# Reshaping a minibinder against an ABM domain-containing protein

The target is an ABM domain-containing protein from Rhodobacterales.

Target sequence: MSKHVAEIVTFKLADGVSPADFTALMQRTEGFVRAQDGFVTRQLSQSEDGSWTDYVVWKDMATAQKVAQEFMQQDFTPEVMAAIAPDSASMRHEEVLWQMAP

Starting binder: DEEEDEDDEDEEDEEEIIMKILRFLKKILKRELKEGKDDGEDDEELEEIILYIIDQLKEMMEGFSDEEQFNINMYISQIKYLLKKLKKQ

The two are predicted to dock like this:
């Protein structure tokens, strides 16, 4: 019995990248993420201090690892990474212990 | 670059060495983009050298933790983006 895994990436935008432009850029990744067999949910948010969070839930850790490798091979990936400020990003995985949806 | 006091704990951490190399490559590409093009042939040779270095670094990073590989791959993707911009210049 596998537990869902949250993959949590926090970062800041590179200079000159507007929040609207970044949101549109990240929306270009939707088809790729939605197509993953173990995809559960995703949300992208920004805090008042300008920090961003990309929060994705996968069915298990193996799925998270597979998708992370495949994400680095996509056509949109160089643009996404260029829009993120250098040395600002961190990523972690957490076991999802409880989840609620409408 | 002078991000930390390398004199105090100069340990041979492979991840840190890779990150220093990647930061250096990124600085070179940003400088080339800022100065504009002076000779297209030089840019092509630079790209070949950088891609070769990246390929070697990817072999070194196998076996690193997921978090370490995330950081390295982010820099590699940023460098490839800068290379594409340089070619269009």
């Amino acid at each position: 019995m596998s537990k869902h895994v949250a993959e949590i990436v926090t970062f800041k935008l590179a200079d000159g990248v507007s929040p609207a432009d970044f949101t549109a850029l990240m929306q270009r990744t939707e088809g790729f993420v939605r197509a993953q067999d173990g995809f559960v949910t995703r949300q992208l948010s920004q805090s008042e201090d300008g920090s961003w969070t990309d929060y994705v839930v996968w069915k298990d850790m193996a799925t998270a690892q597979k998708v992370a490798q495949e994400f680095m091979q996509q056509d949109f990936t160089p643009e996404v990474m260029a829009a993120i400020a250098p040395d600002s990003a961190s990523m972690r995985h957490e076991e999802v212990l409880w989840q609620m949806a409408p | 670059d002078e991000e930390e006091d390398e004199d105090d704990e100069d340990e041979e951490d492979e991840e840190e060495i890779i990150m220093k190399i990647l930061r250096f490559l990124k600085k070179i590409l940003k400088r080339e983009l800022k100065e504009g093009k002076d000779d297209g042939e030089d840019d092509e040779e630079l790209e070949e050298i950088i891609l070769y270095i990246i390929d070697q670094l990817k072999e070194m990073m196998e076996g690193f933790s997921d978090e370490e590989q995330f950081n390295i791959n982010m820099y590699i993707s940023q460098i490839k983006y800068l290379l594409k911009k340089l070619k269009k210049q």

Every structure and binding outcome here is a computed prediction, and none has been measured in the lab.

## Around the target's Met91 and Met81

In the presence of Glu67Leu, predicted binding to the target appears diminished. Glu67, on the binder's third helix, lies against the target's Met91, a strand residue. Leucine looks like a natural neighbor for methionine, but the model cannot place this variant reliably, so the contacts offer no explanation. The starting design remains the running best.

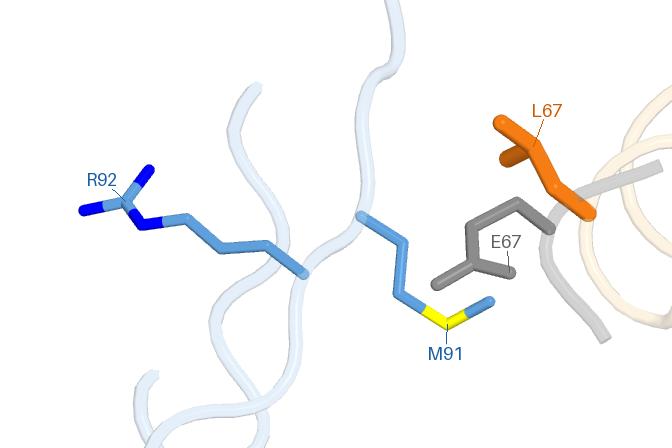
Glu67Leu beside the target's Met91 and Arg92, with the old side chain in gray, the new one in orange and target residues in blue. The close-ups each come from a single predicted structure, whose polar contacts are dashed; the text goes by what most predictions agree on, which may be fewer bonds.

For the Phe70Leu+Met74Glu variant, modelled binding probably deteriorates. The binder's Phe70 nestles against the target's Val9 and Met91, while Met74, a helical turn along, meets the target's Met81 and Ala89. The variant has no dependable docking position. Either losing the ring or bringing a charge into this greasy patch could be responsible.

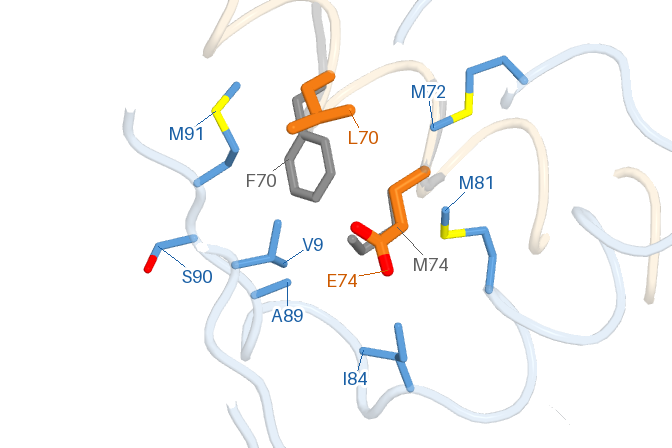
Phe70Leu+Met74Glu, overlaid on the earlier design's pose, with target residues including Val9, Met81, Ala89 and Met91.

The binder bearing Asp66Asn+Glu67Asp is predicted to engage the target less tightly than the running best does. Asp66 rests against the target's Gln65 and hydrogen-bonds to it. Removing its charge may weaken that bond, and the shorter binder residue 67 may fall short of the target's Met91, but the new arrangement is too uncertain to tell.

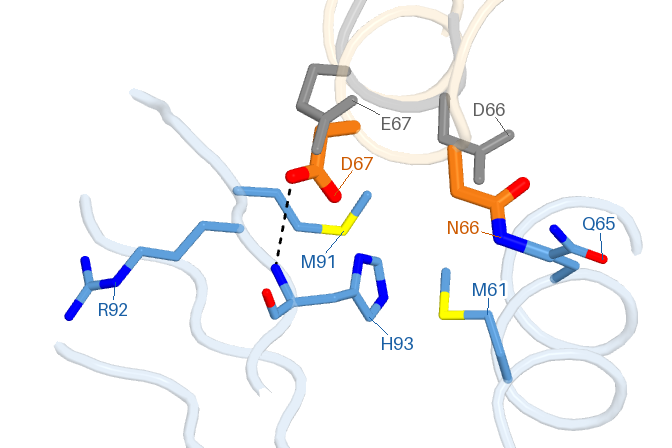
Asp66Asn+Glu67Asp near the target's Met61, Gln65, Met91, Arg92 and His93.

The Glu67Arg variant is expected to show binding on par with the running best. Where glutamate leaned on the target's Met91, arginine only grazes Ser90 and Met91. Tolerance of a charge reversal suggests that the negative charge contributes little here. The mutation is not kept.

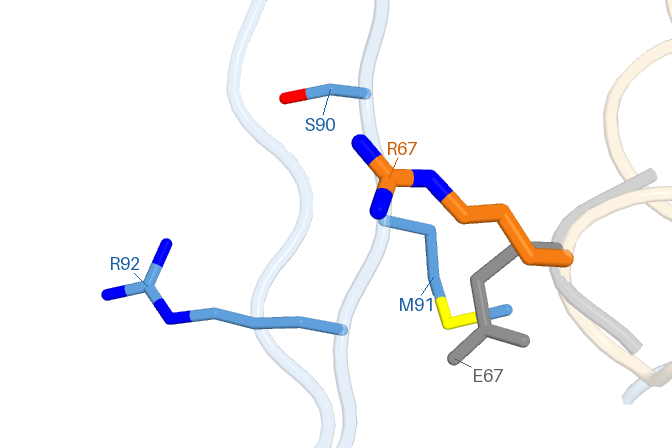
Glu67Arg alongside the target's Ser90, Met91 and Arg92.

If Met74Val is engineered into this binder, the model predicts that the target will find it an essentially unchanged partner. Valine gives up the target's Ala89 but still reaches Met81, so a small hydrophobic side chain seems sufficient. The starting design stays in place.

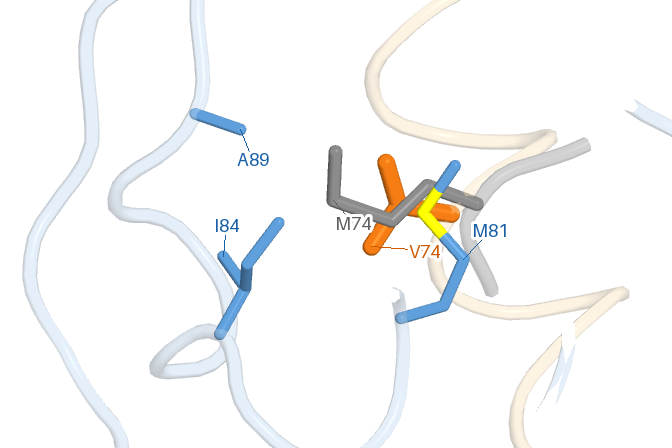
Met74Val facing the target's Met81, Ile84 and Ala89.

## The hydrophobic patch and its neighboring loop

With Arg23Leu+Gln78Met present, computed binding appears diminished. Arg23, on the binder's first helix, forms a salt bridge with Asp87 in a target loop. The binder's Gln78 sits against the target's Met81 and hydrogen-bonds to the backbone of Met81 and Ile84. Nonpolar replacements cannot reproduce those polar links, which may be why the model finds no convincing fit, though the cost of each mutation is unknown.

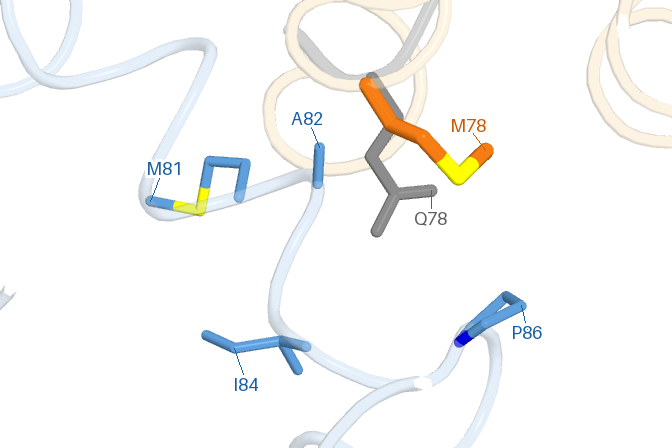
Gln78Met among the target's Met81, Ala82, Ile84 and Pro86.

For the Met74Asp+Tyr81Ile variant, binding is predicted to deteriorate, and the binder's placement becomes uncertain. Aspartate puts a charge where methionine met the target's Met81 and Ala89. Isoleucine removes the broad ring that the binder's Tyr81 lays across the target's Pro78, Glu79 and Ala82. Both variants with an acid at position 74 fare worse, but each carries another mutation that could be to blame.

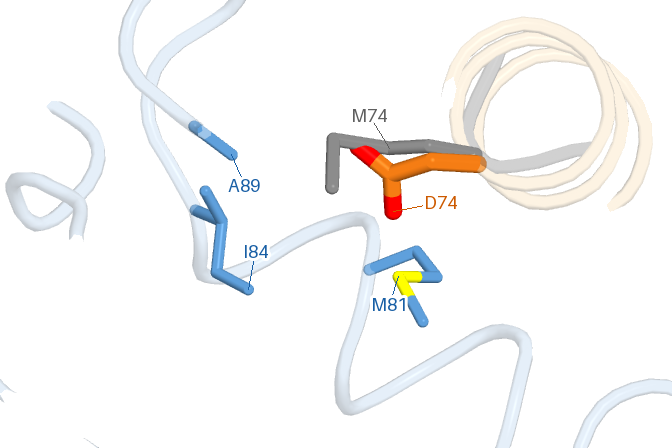
Met74Asp, overlaid on the earlier design's pose, with the target's Met81, Ile84 and Ala89.

The binder bearing Phe70Val engages the target less tightly in the model than the running best does, and no clear bound arrangement emerges. Here the loss traces to a single position. Valine is hydrophobic too, but probably too small to span the target's Val9 and Met91 as the phenyl ring does.

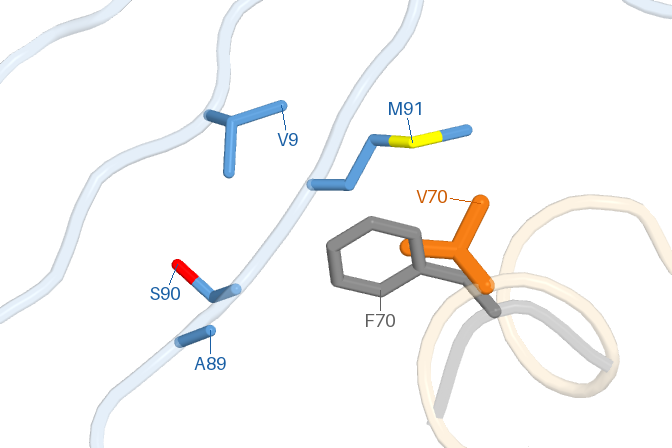
Phe70Val opposite the target's Val9, Ala89, Ser90 and Met91.

## Along the binder's third helix

The Ile72Ala+Ser77Gln variant is predicted to show stronger binding than the running best. Binder position 72 makes no consistent target contact before or after. Ser77 touches only the target's Met81, whereas the longer glutamine also reaches its Thr77 and Pro78 and hydrogen-bonds to the backbone of its Met72. The binder's Phe70 gains contact with that Met72 as well. Glutamine looks the likelier contributor, although neither mutation is tested alone. Both carry forward.

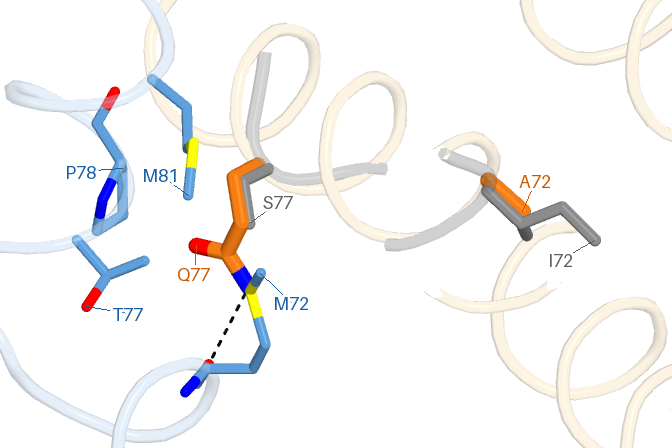
Ile72Ala+Ser77Gln with the target's Met72, Thr77, Pro78 and Met81.

If Glu67Asn+Met74Val is engineered into this new running best, the target is expected to find it a far tighter partner. Glu67 by now only brushes the target's Met91, while asparagine hydrogen-bonds to that residue's backbone. Valine again keeps the target's Met81 and loses Ala89, and the binder's Tyr75 settles against the target's Asp87. Met74Val alone made little difference earlier, which points toward asparagine, but the background has changed and the mutations may cooperate. Both join the running best.

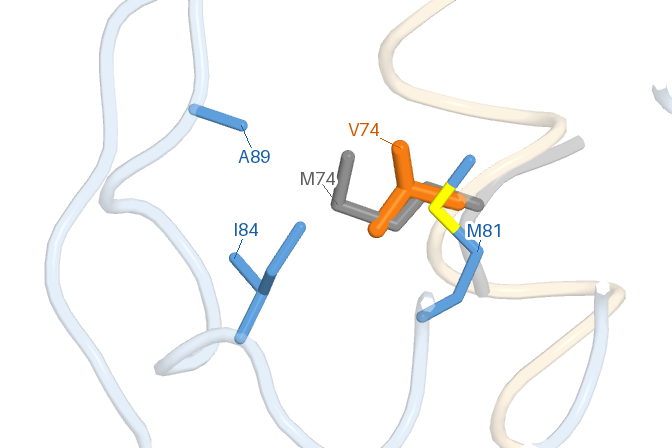
Met74Val next to the target's Met81, Ile84 and Ala89.

In the presence of Tyr81Phe, predicted binding appears largely unaffected. Phenylalanine covers the same target residues, Pro78, Glu79 and Ala82, suggesting that the ring does the work and the hydroxyl adds little. Tyrosine stays.

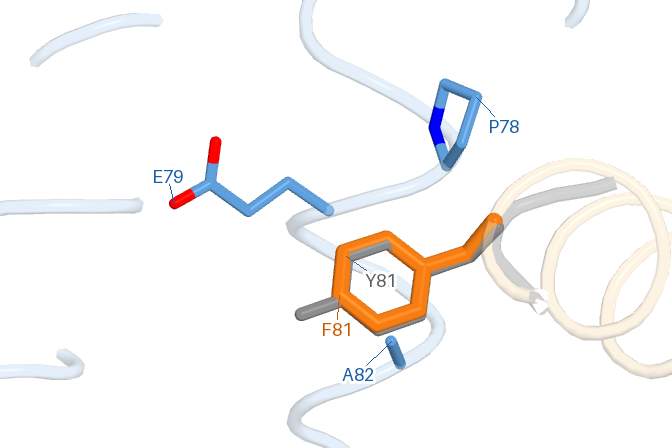
Tyr81Phe over the target's Pro78, Glu79 and Ala82.

## Amides and rings on the binding face

For the Gln78Tyr variant, modelled binding deteriorates sharply, leaving no trustworthy picture of the complex. Glutamine's amide can both donate and accept hydrogen bonds, which suits the target backbone at Met81 and Ile84. A bulky, rigid tyrosine probably cannot match that geometry. The earlier variant containing Gln78Met also lacked this amide.

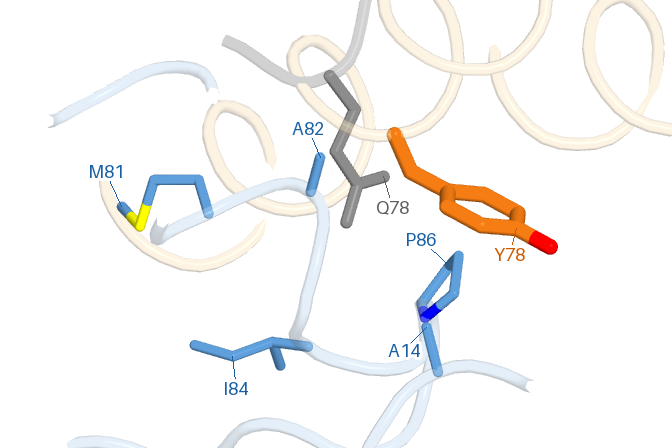
Gln78Tyr near the target's Ala14, Met81, Ala82, Ile84 and Pro86.

The binder bearing Asn73Asp+Gln77Thr is computed to engage the target far less tightly than the running best does. Asn73 lies against the target's Met72, and Gln77 bonds to that methionine's backbone. Aspartate adds a charge beside a nonpolar side chain, while threonine is probably too short to keep the bond. Either could account for the model's failure to dock this variant convincingly.

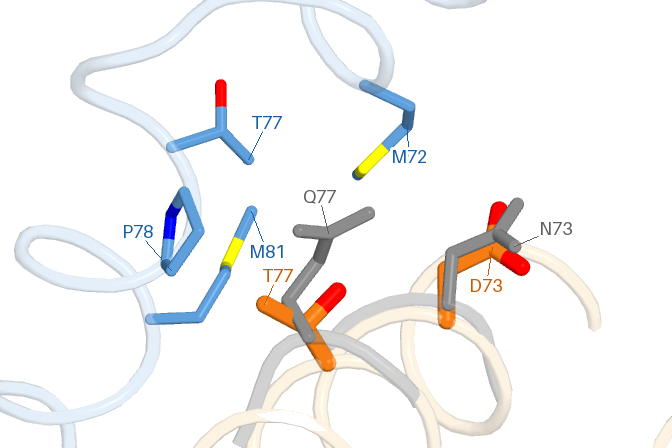
Asn73Asp+Gln77Thr beside the target's Met72, Thr77, Pro78 and Met81.

The Asn67Trp+Tyr81Leu variant is expected to show much weaker binding than the running best. It replaces the small amide bonded to the target's Met91 backbone with a large indole, and removes the ring covering the target's Pro78, Glu79 and Ala82. The new contacts cannot be read reliably, and the damage may come from either end of the interface.

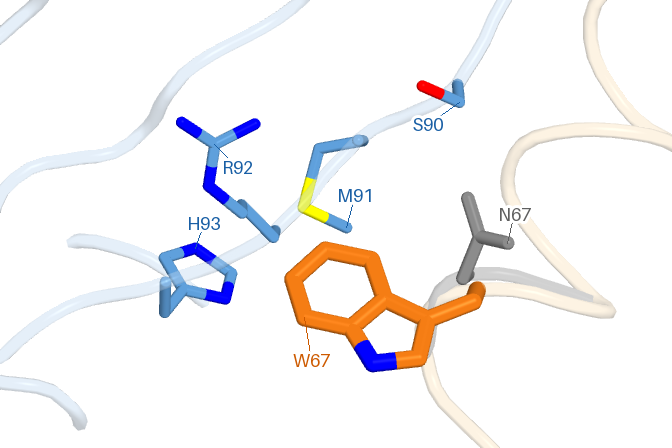
Asn67Trp, overlaid on the earlier design's pose, with the target's Ser90, Met91, Arg92 and His93.

If Phe70Tyr is built into the binder, the target is predicted to find it much the same partner. The ring still meets the target's Val9, Met72 and Met91, trading Ser90 for Met81. Set beside Phe70Val, this suggests that the site favors a large aromatic group and has room for a hydroxyl. The running best keeps phenylalanine.

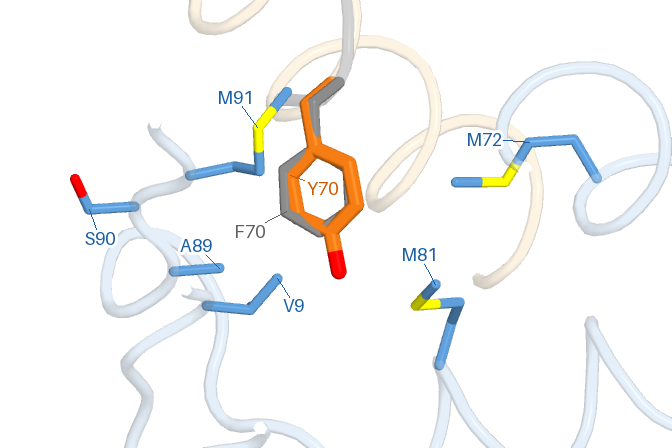
Phe70Tyr among the target's Val9, Met72, Met81, Ala89, Ser90 and Met91.

## Around the target's Pro78

With Gln77Glu present, computed binding appears greatly diminished, and the model no longer settles on a placement. Glutamate has nearly the shape of glutamine but cannot donate a hydrogen bond to a backbone carbonyl. It probably loses the link to the target's Met72 while pressing a charge against the target's Thr77 and Met81.

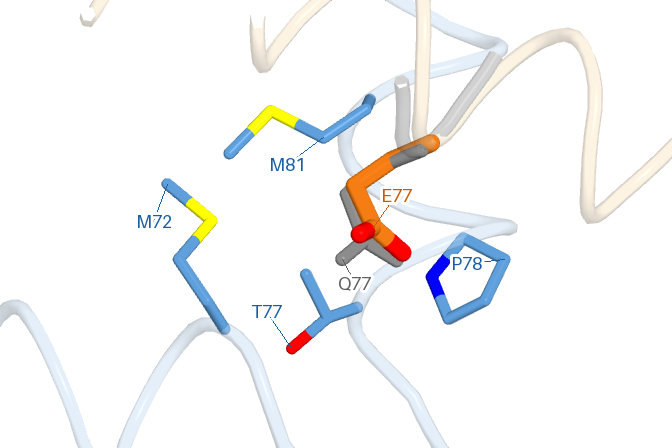
Gln77Glu facing the target's Met72, Thr77, Pro78 and Met81.

For the Lys84Arg variant, binding is predicted to improve. Lysine, near the end of the binder's third helix, only skims the target's Pro78. Arginine rests against that proline and hydrogen-bonds to the backbone of Asp75 in a target loop. Since the charge is unchanged, the gain probably comes from arginine's longer reach and its flat, donor-rich guanidinium group. The mutation is kept.

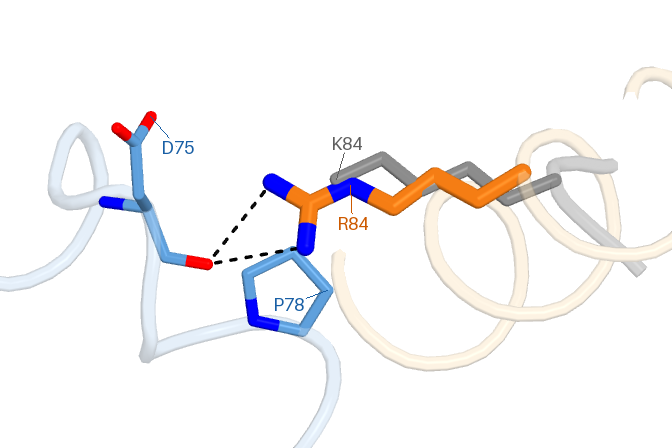
Lys84Arg beside the target's Asp75 and Pro78.

## What this target wants from a binder

The best design overall carries Glu67Asn+Ile72Ala+Met74Val+Ser77Gln+Lys84Arg, and its predicted binding is far stronger than that of the starting design.

Final binder: DEEEDEDDEDEEDEEEIIMKILRFLKKILKRELKEGKDDGEDDEELEEIILYIIDQLKEMMEGFSDNEQFNANVYIQQIKYLLRKLKKQ

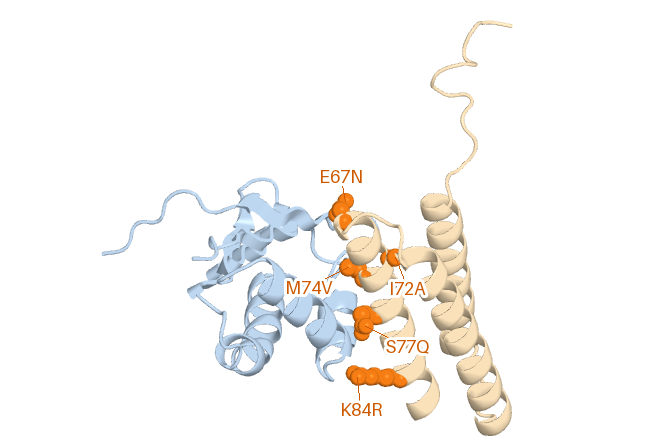
The final complex, with the target in pale blue, the binder in pale orange and side chains that differ from the start as orange spheres.

The predictions favor a helix that presents hydrophobic side chains to the target's methionine-rich surface. That means an aromatic ring at binder position 70, against the target's Val9, Met72 and Met91, and a nonpolar residue at 74, where valine suffices. At binder position 81, tyrosine or phenylalanine covers the target's Pro78, Glu79 and Ala82.

Around this core, the predictions favor side chains that hydrogen-bond to the target's backbone, and every improved variant adds such a bond. The binder's Asn67, Gln77, Gln78 and Arg84 fill that role, while its Arg23 and Tyr75 hold the target's Asp87.

The changes to avoid, as modelled, are shrinking binder position 70 to valine, placing glutamate at 77 and putting tyrosine at 78. Acids at 73 or 74, tryptophan at 67, aliphatic residues at 81 and loss of Arg23 also look unfavorable, though that evidence comes only from paired mutations.